Design review of a minibinder against a plant CHCH domain protein

A phenylalanine flanked in sequence by acidic residues marked one part of the binding site on the target, a CHCH domain-containing protein from Streptophyta. The rest of the site was largely helical, mixing hydrophobic side chains with lysines and arginines.

Target sequence: MSSTVDAAGEPIPTSAVLMAAAKHITQRCRAENVAFIKCKKKDANPEKCLDKGRQVTSCVLNLLKELHQKCPKEMDAYAGCMNYYTNEFDLCRKEQEAFEKASLLSK

Starting binder, 88 residues: KPSKYFDEAAKRKIKEHGPEPFYAFIVIQAFAEEKDSKEIIEKLYEIFVKIKPKDYIDFLADALEAVEEEDLKGLDKVLDEWLKIVNN

Here is the predicted structure of the unmutated complex.
């Protein structure tokens, strides 16, 4: 099963891990995502949006760390399933439901 | 199906633009998944794999605007327009 954390216990934000947490990211970090994209659209200079980039990255990484601390087995299972099937949600619905229940995702 | 090209495209985009725009793509994808719209999800993946570096932020901004307004039909229209761009 793919690991969702490195040897130090820090989140590994692979595409599968990020796609597994997509609903959580939307609930927690949407405003930061919007602010960053609006900044990049308005100003092509990469230095102008560094602070907003750090804000969205910090939000995402803190969320992934929190999720793994709260429900490591469920997160590893869902992210591992998504990695094995190349992000095919329909093949991972059992793992998705378990992760969403364990992480108290509501909506 | 999400293709083997999705993971390669994601790595390339993260290298080119940093990870932050990819987080926005994830938000857009999650919206389409919550609405159970398989056709919109397929359009998103096709555009994501094909889109040129110069257009990536503009695409994300257009799509995210529709998501902010909870406008699934508007998102579908944005994707149809971007499909024309990436396929021509």

The complexes described here were modelled, so every structure and binding outcome is a prediction rather than a measurement. Each trial made a mutation in the current lead, meaning the best binder so far, beginning with the starting design.

Valine in place of Leu64, in the binder's fourth helix, was predicted to make no difference to binding. Leucine had rested against target Val34 and Ile37, while the shorter valine reached only Val34. A smaller hydrophobic side chain seemed adequate, but the lead kept its leucine.

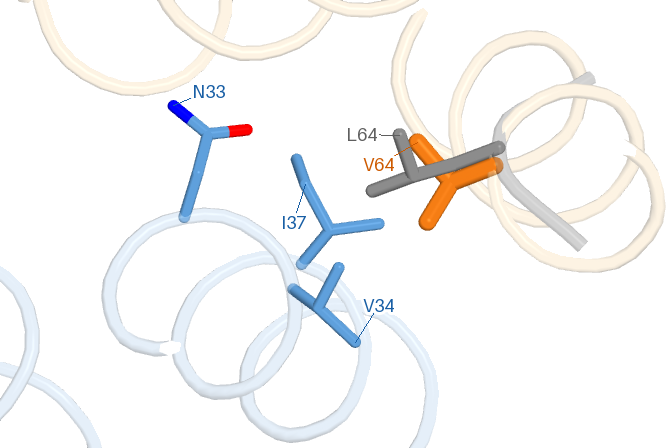
Valine (orange) in place of binder Leu64 (gray), with target Asn33, Val34 and Ile37 in blue. The close-ups each come from a single predicted structure, whose polar contacts are dashed; a bond that most other predictions lack is treated as absent in the text.

The variant with histidine in place of Ala24, in the second helix, was expected to bind far less avidly than the current lead. Alanine had sat against target Ile37, with its backbone hydrogen-bonded to target Asn33. The variant could not be placed reliably on the target, suggesting that there was no room for a ring.

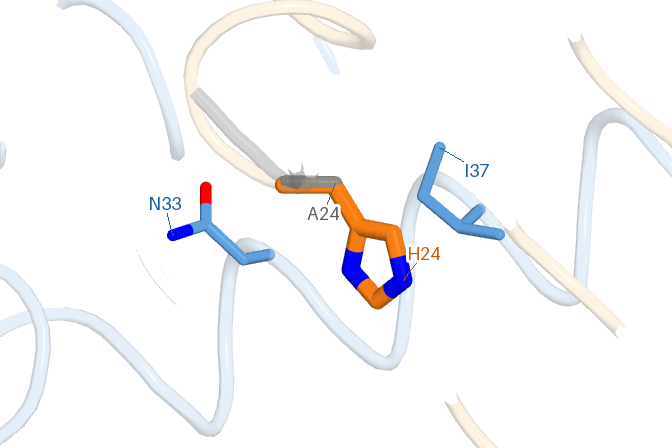
Histidine in place of binder Ala24, with target Asn33 and Ile37.

Given methionine in place of Glu34, also in the second helix, predicted binding rose sharply. Glutamate had lain against target Lys23; methionine kept that contact and added target Gln27. Binder Ile26 and Val27 also gained contact with target Ile25, although binder Glu20 lost its hydrogen bond to target Thr57. A flexible nonpolar chain may have better suited the hydrocarbon stems of the lysine and glutamine. This variant became the current lead.

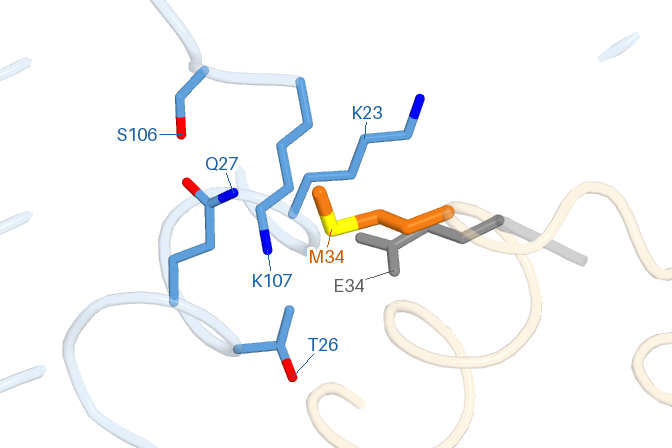
Methionine in place of binder Glu34, with target Lys23, Thr26 and Gln27.

The prediction for glycine in place of Glu68, in the fourth helix, was a large loss of binding. Glutamate had covered target Val34 and formed a salt bridge with target Lys38, whereas glycine held no lasting contact. Binder Val67 also parted from target Arg30. Glycine may have loosened the helix as well as removing the charge pair.

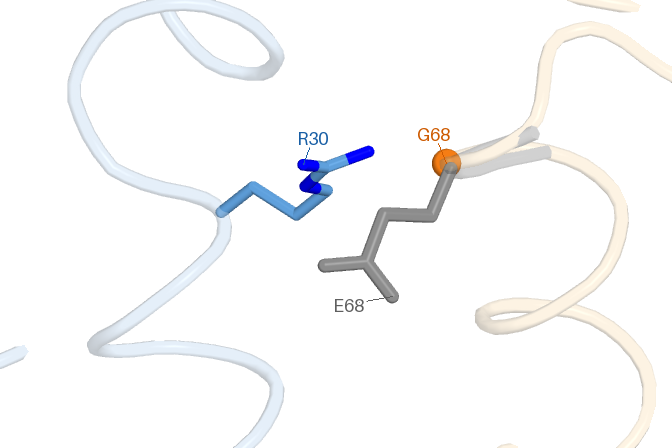
Glycine in place of binder Glu68, with the old binder laid onto the new pose and target Arg30 drawn.

In silico, affinity declined relative to the current lead with glutamine in place of Asp58. This fourth-helix aspartate had formed a salt bridge with target Lys41, which the neutral glutamine only grazed. The missing negative charge was the likely cause.

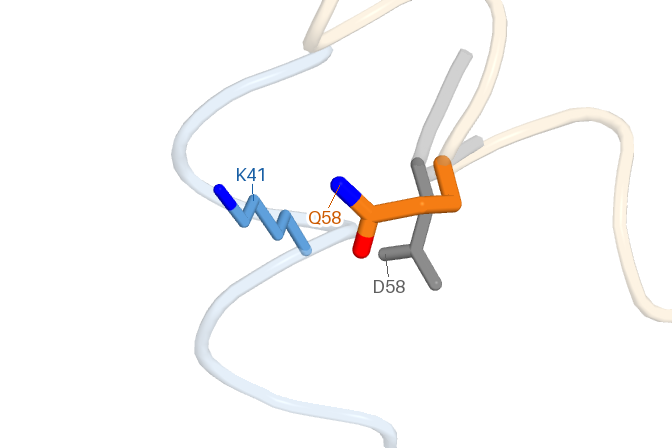
Glutamine in place of binder Asp58, with target Lys41.

Lysine in place of Leu64 was predicted to impair binding severely. The modelling gave no trustworthy arrangement of the complex. Since valine had been tolerated here, the likely trouble was a charge pressed against target Val34 and Ile37, near the similarly charged target Lys38.

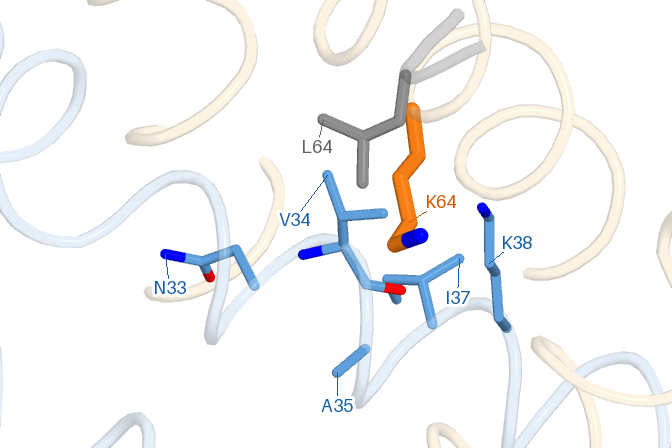
Lysine in place of binder Leu64, laid onto the earlier design's pose, with target Val34, Ile37 and Lys38.

The variant with valine in place of Ala30, in the second helix, was expected to bind much less avidly than the current lead. Alanine had fitted against target Ala22 and Thr26. Valine touched target Lys23 as well, but binder Ile26 and Val27 lost contact with target Ile25, and the backbone hydrogen bond from Val27 to target Thr26 disappeared. The branched side chain may have wedged the helices apart.

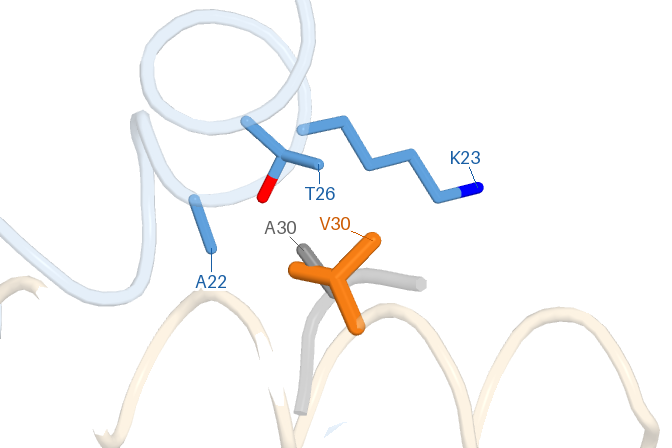
Valine in place of binder Ala30, with target Ala22, Lys23 and Thr26.

With methionine in place of Gln29, in the second helix, computed binding rose. Glutamine had contacted target Met19, and methionine reached both that residue and target Phe89, a hydrophobic pair that plausibly preferred a thioether to an amide. Binder Phe6 gained contact with target Ser15 and binder Tyr45 with target Asn87, while binder Val27 and Met34 gave up some contacts. The mutation was carried forward.

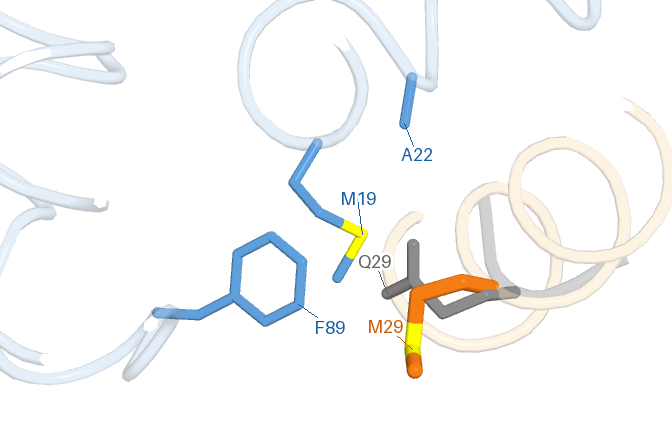
Methionine in place of binder Gln29, with target Met19, Ala22 and Phe89.

The predicted result for aspartate in place of Glu33, in the second helix, was a loss of binding. Both acids lay against target Phe89, paired with target Arg93 and hydrogen-bonded to target Gln96, but only glutamate also reached target Lys23. With the charge unchanged, length appeared to matter.

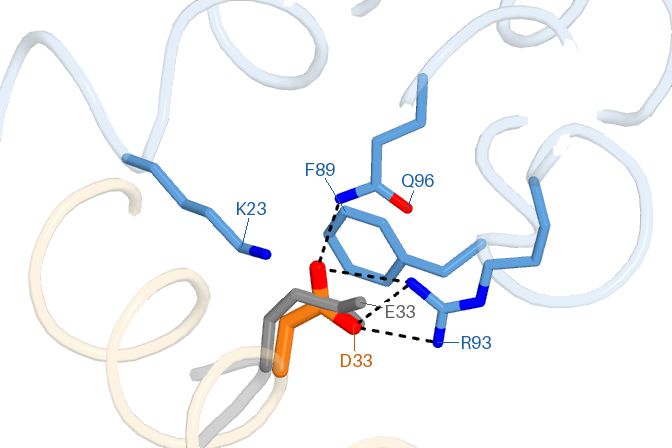
Aspartate in place of binder Glu33, with target Lys23, Phe89, Arg93 and Gln96.

Modelled affinity fell below that of the current lead with tyrosine in place of Leu60, in the fourth helix. Either side chain met target Ile37, but with tyrosine, binder Ala24 lost its backbone hydrogen bond to target Asn33 and binder Ala61 left target Lys41. The bulky ring may have disturbed the fit around it.

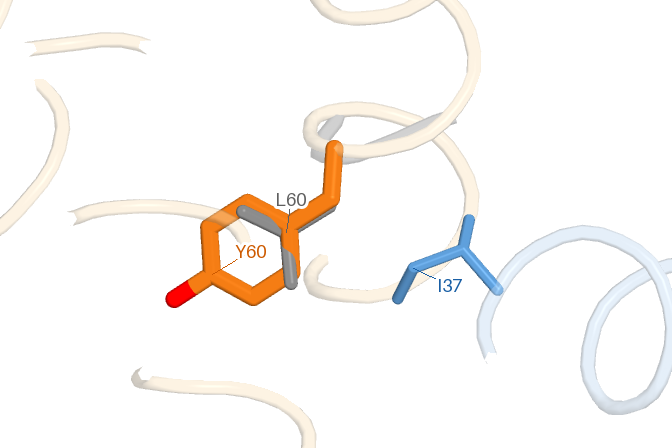
Tyrosine in place of binder Leu60, with target Ile37.

Asparagine in place of Tyr23, in the second helix, left predicted binding unchanged. Tyrosine had spanned target Leu18, Val56, Thr57 and Val60, and asparagine retained only the valines. The contacts did not explain why this cost so little. The lead kept its tyrosine.

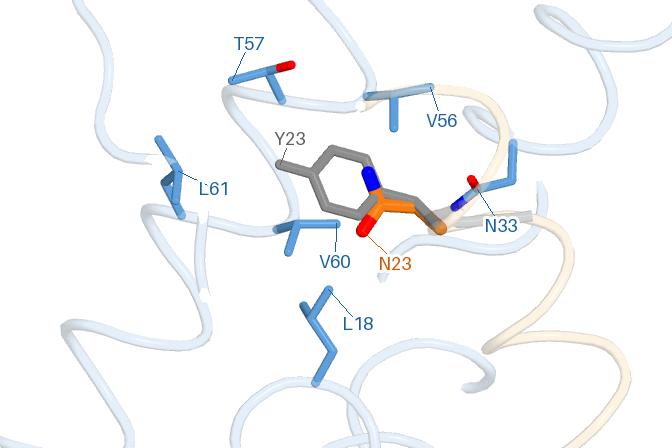
Asparagine in place of binder Tyr23, with target Leu18, Val56, Thr57 and Val60.

The variant with glycine in place of Ala30 was predicted to bind more avidly than the current lead. Where alanine had pressed on target Ala22 and Thr26, glycine only brushed them and target Lys23. Farther off, binder Ile14 and Pro19 met target Ile12, and Pro19 also met target Asp6. Together with the valine result, this suggested that less bulk here let the helices settle together. The glycine joined the lead.

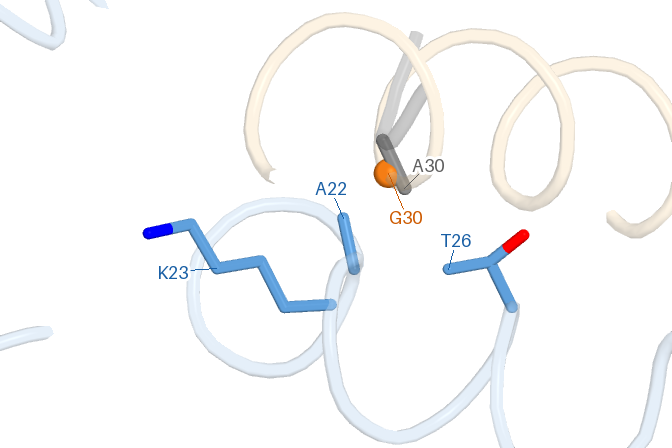
Glycine in place of binder Ala30, with target Ala22, Lys23 and Thr26.

Given methionine in place of Tyr45, in the third helix, predicted binding stayed level. Tyrosine had touched target Met19 and hydrogen-bonded to the backbone of target Asn87, while methionine found no consistent partner. Those contacts apparently contributed little, and the mutation was not kept.

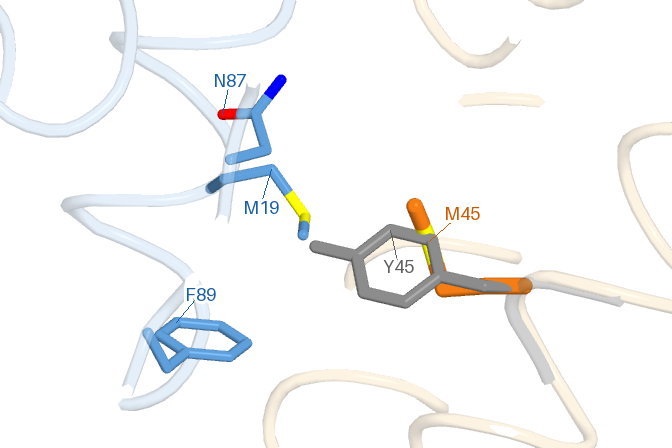
Methionine in place of binder Tyr45, with target Met19, Asn87 and Phe89.

The computed call for glutamine in place of Ser3, in the first helix, was no change in binding. Both polar side chains hydrogen-bonded to target Glu88, so the extra length seemed to offer nothing new. Serine remained in the lead.

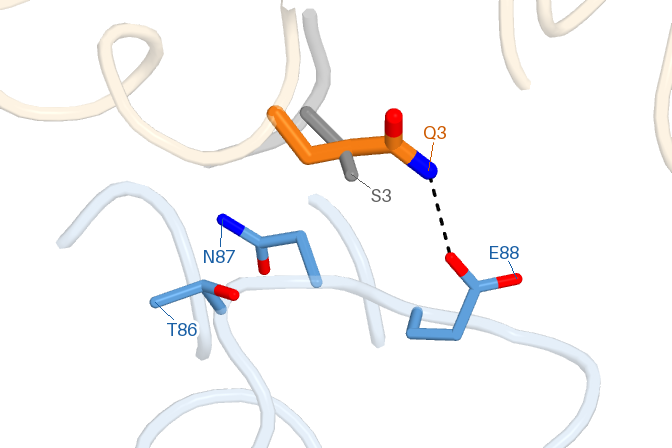
Glutamine in place of binder Ser3, with target Thr86, Asn87 and Glu88.

In silico, affinity with arginine in place of Lys1 was on par with the current lead. At the binder's amino terminus, lysine had scarcely reached target Glu88, and arginine formed a salt bridge with it. Binder Asp7 lost its hydrogen bond to target Asn87, which may have offset the gain, or a charge pair at a chain end may simply have been worth little. The lead was unchanged.

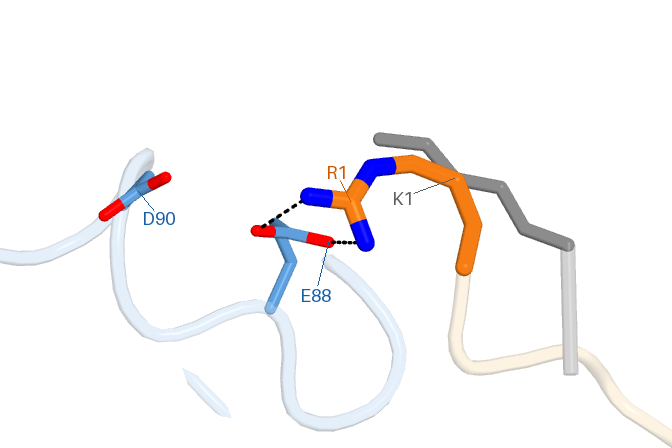
Arginine in place of binder Lys1, with target Glu88 and Asp90.

Arginine in place of Val27, in the second helix, was predicted to weaken binding greatly. Valine had nestled among target Thr26, Arg30 and Asn33. Arginine kept those contacts and added hydrogen bonds to the backbone of target Ile25 and Thr26, but brought its positive charge close to target Arg30. Backbone hydrogen bonds from binder Ala24 to target Asn33 and from binder Val67 to target Arg30 were lost. Repulsion and crowding likely outweighed the new interactions.

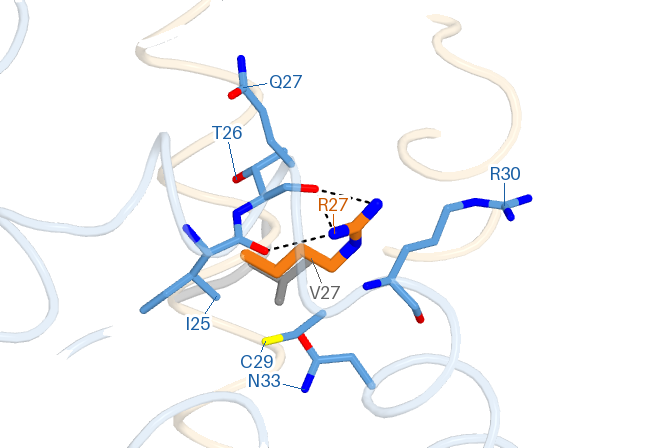
Arginine in place of binder Val27, with target Ile25, Thr26, Arg30 and Asn33.

The variant with leucine in place of Ser3 was expected to bind about as well as the current lead. Leucine traded the hydrogen bond to target Glu88 for packing against target Asn87 and Glu88, while binder Ile14 and Pro19 lost their target contacts. The position seemed tolerant of polar and nonpolar side chains alike, and serine was retained.

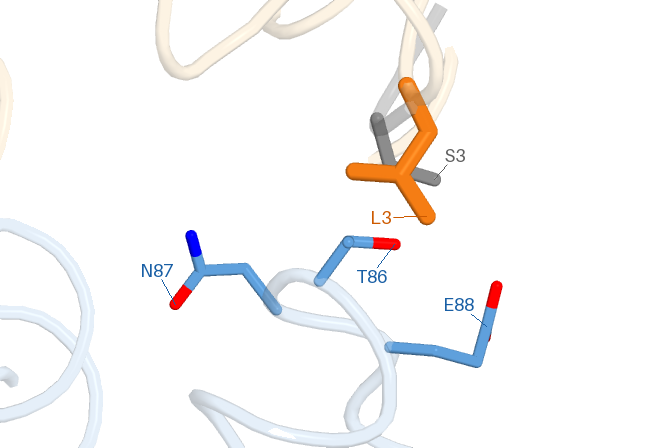
Leucine in place of binder Ser3, with target Thr86, Asn87 and Glu88.

With valine in place of Ile26, in the second helix, modelled binding held steady. Valine gave up target Met19 but still met target Leu18, Ala22 and Ile25, which apparently sufficed even though binder Ser3, Asp7 and Tyr45 also shed contacts. The mutation was not adopted.

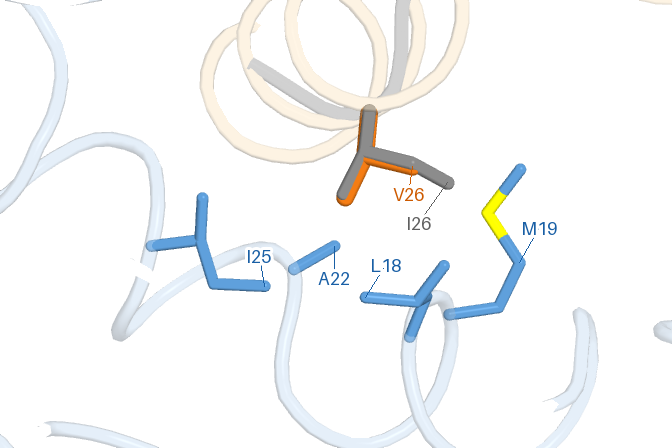
Valine in place of binder Ile26, with target Leu18, Met19, Ala22 and Ile25.

The best design overall carried methionine in place of Glu34, methionine in place of Gln29 and glycine in place of Ala30. It was predicted to bind far better than the start, with a confidently modelled interface. In that model, binder Met29 still lay against target Met19, but its contact with target Phe89 had not persisted.

Final binder sequence: KPSKYFDEAAKRKIKEHGPEPFYAFIVIMGFAEMKDSKEIIEKLYEIFVKIKPKDYIDFLADALEAVEEEDLKGLDKVLDEWLKIVNN

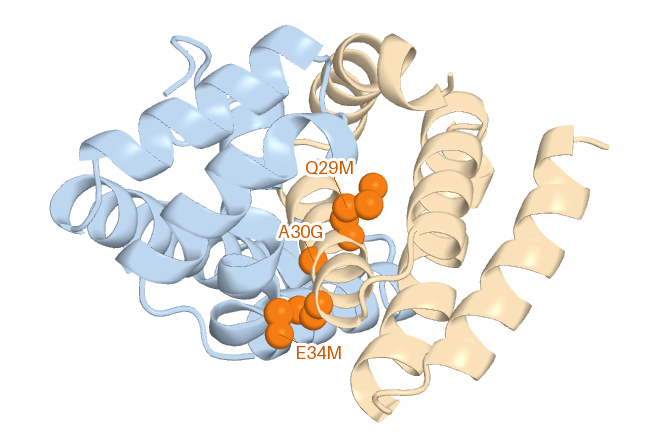
The whole final complex, with the target pale blue, the binder pale orange and the side chains that differ from the start as orange spheres.

The predictions favored an interface carried by the binder's second and fourth helices. In the second helix, they preferred methionine at position 29 against target Met19 and at position 34 against target Lys23 and Gln27, with glutamate at 33 reaching target Lys23 and Arg93. Close approaches called for small side chains: alanine at binder position 24, valine at 27 and glycine at 30. In the fourth helix, they favored aliphatic residues at 60 and 64 over the patch formed by target Val34 and Ile37, and acids at 58 and 68 opposite target Lys41 and Lys38.

Binder positions 1, 3, 23, 26 and 45 tolerated the mutations tried, without predicted benefit. The models argued against extra bulk at binder positions 24, 30 and 60, positive charge at 27 or 64, a shorter acid at 33, and removing the acids at 58 and 68.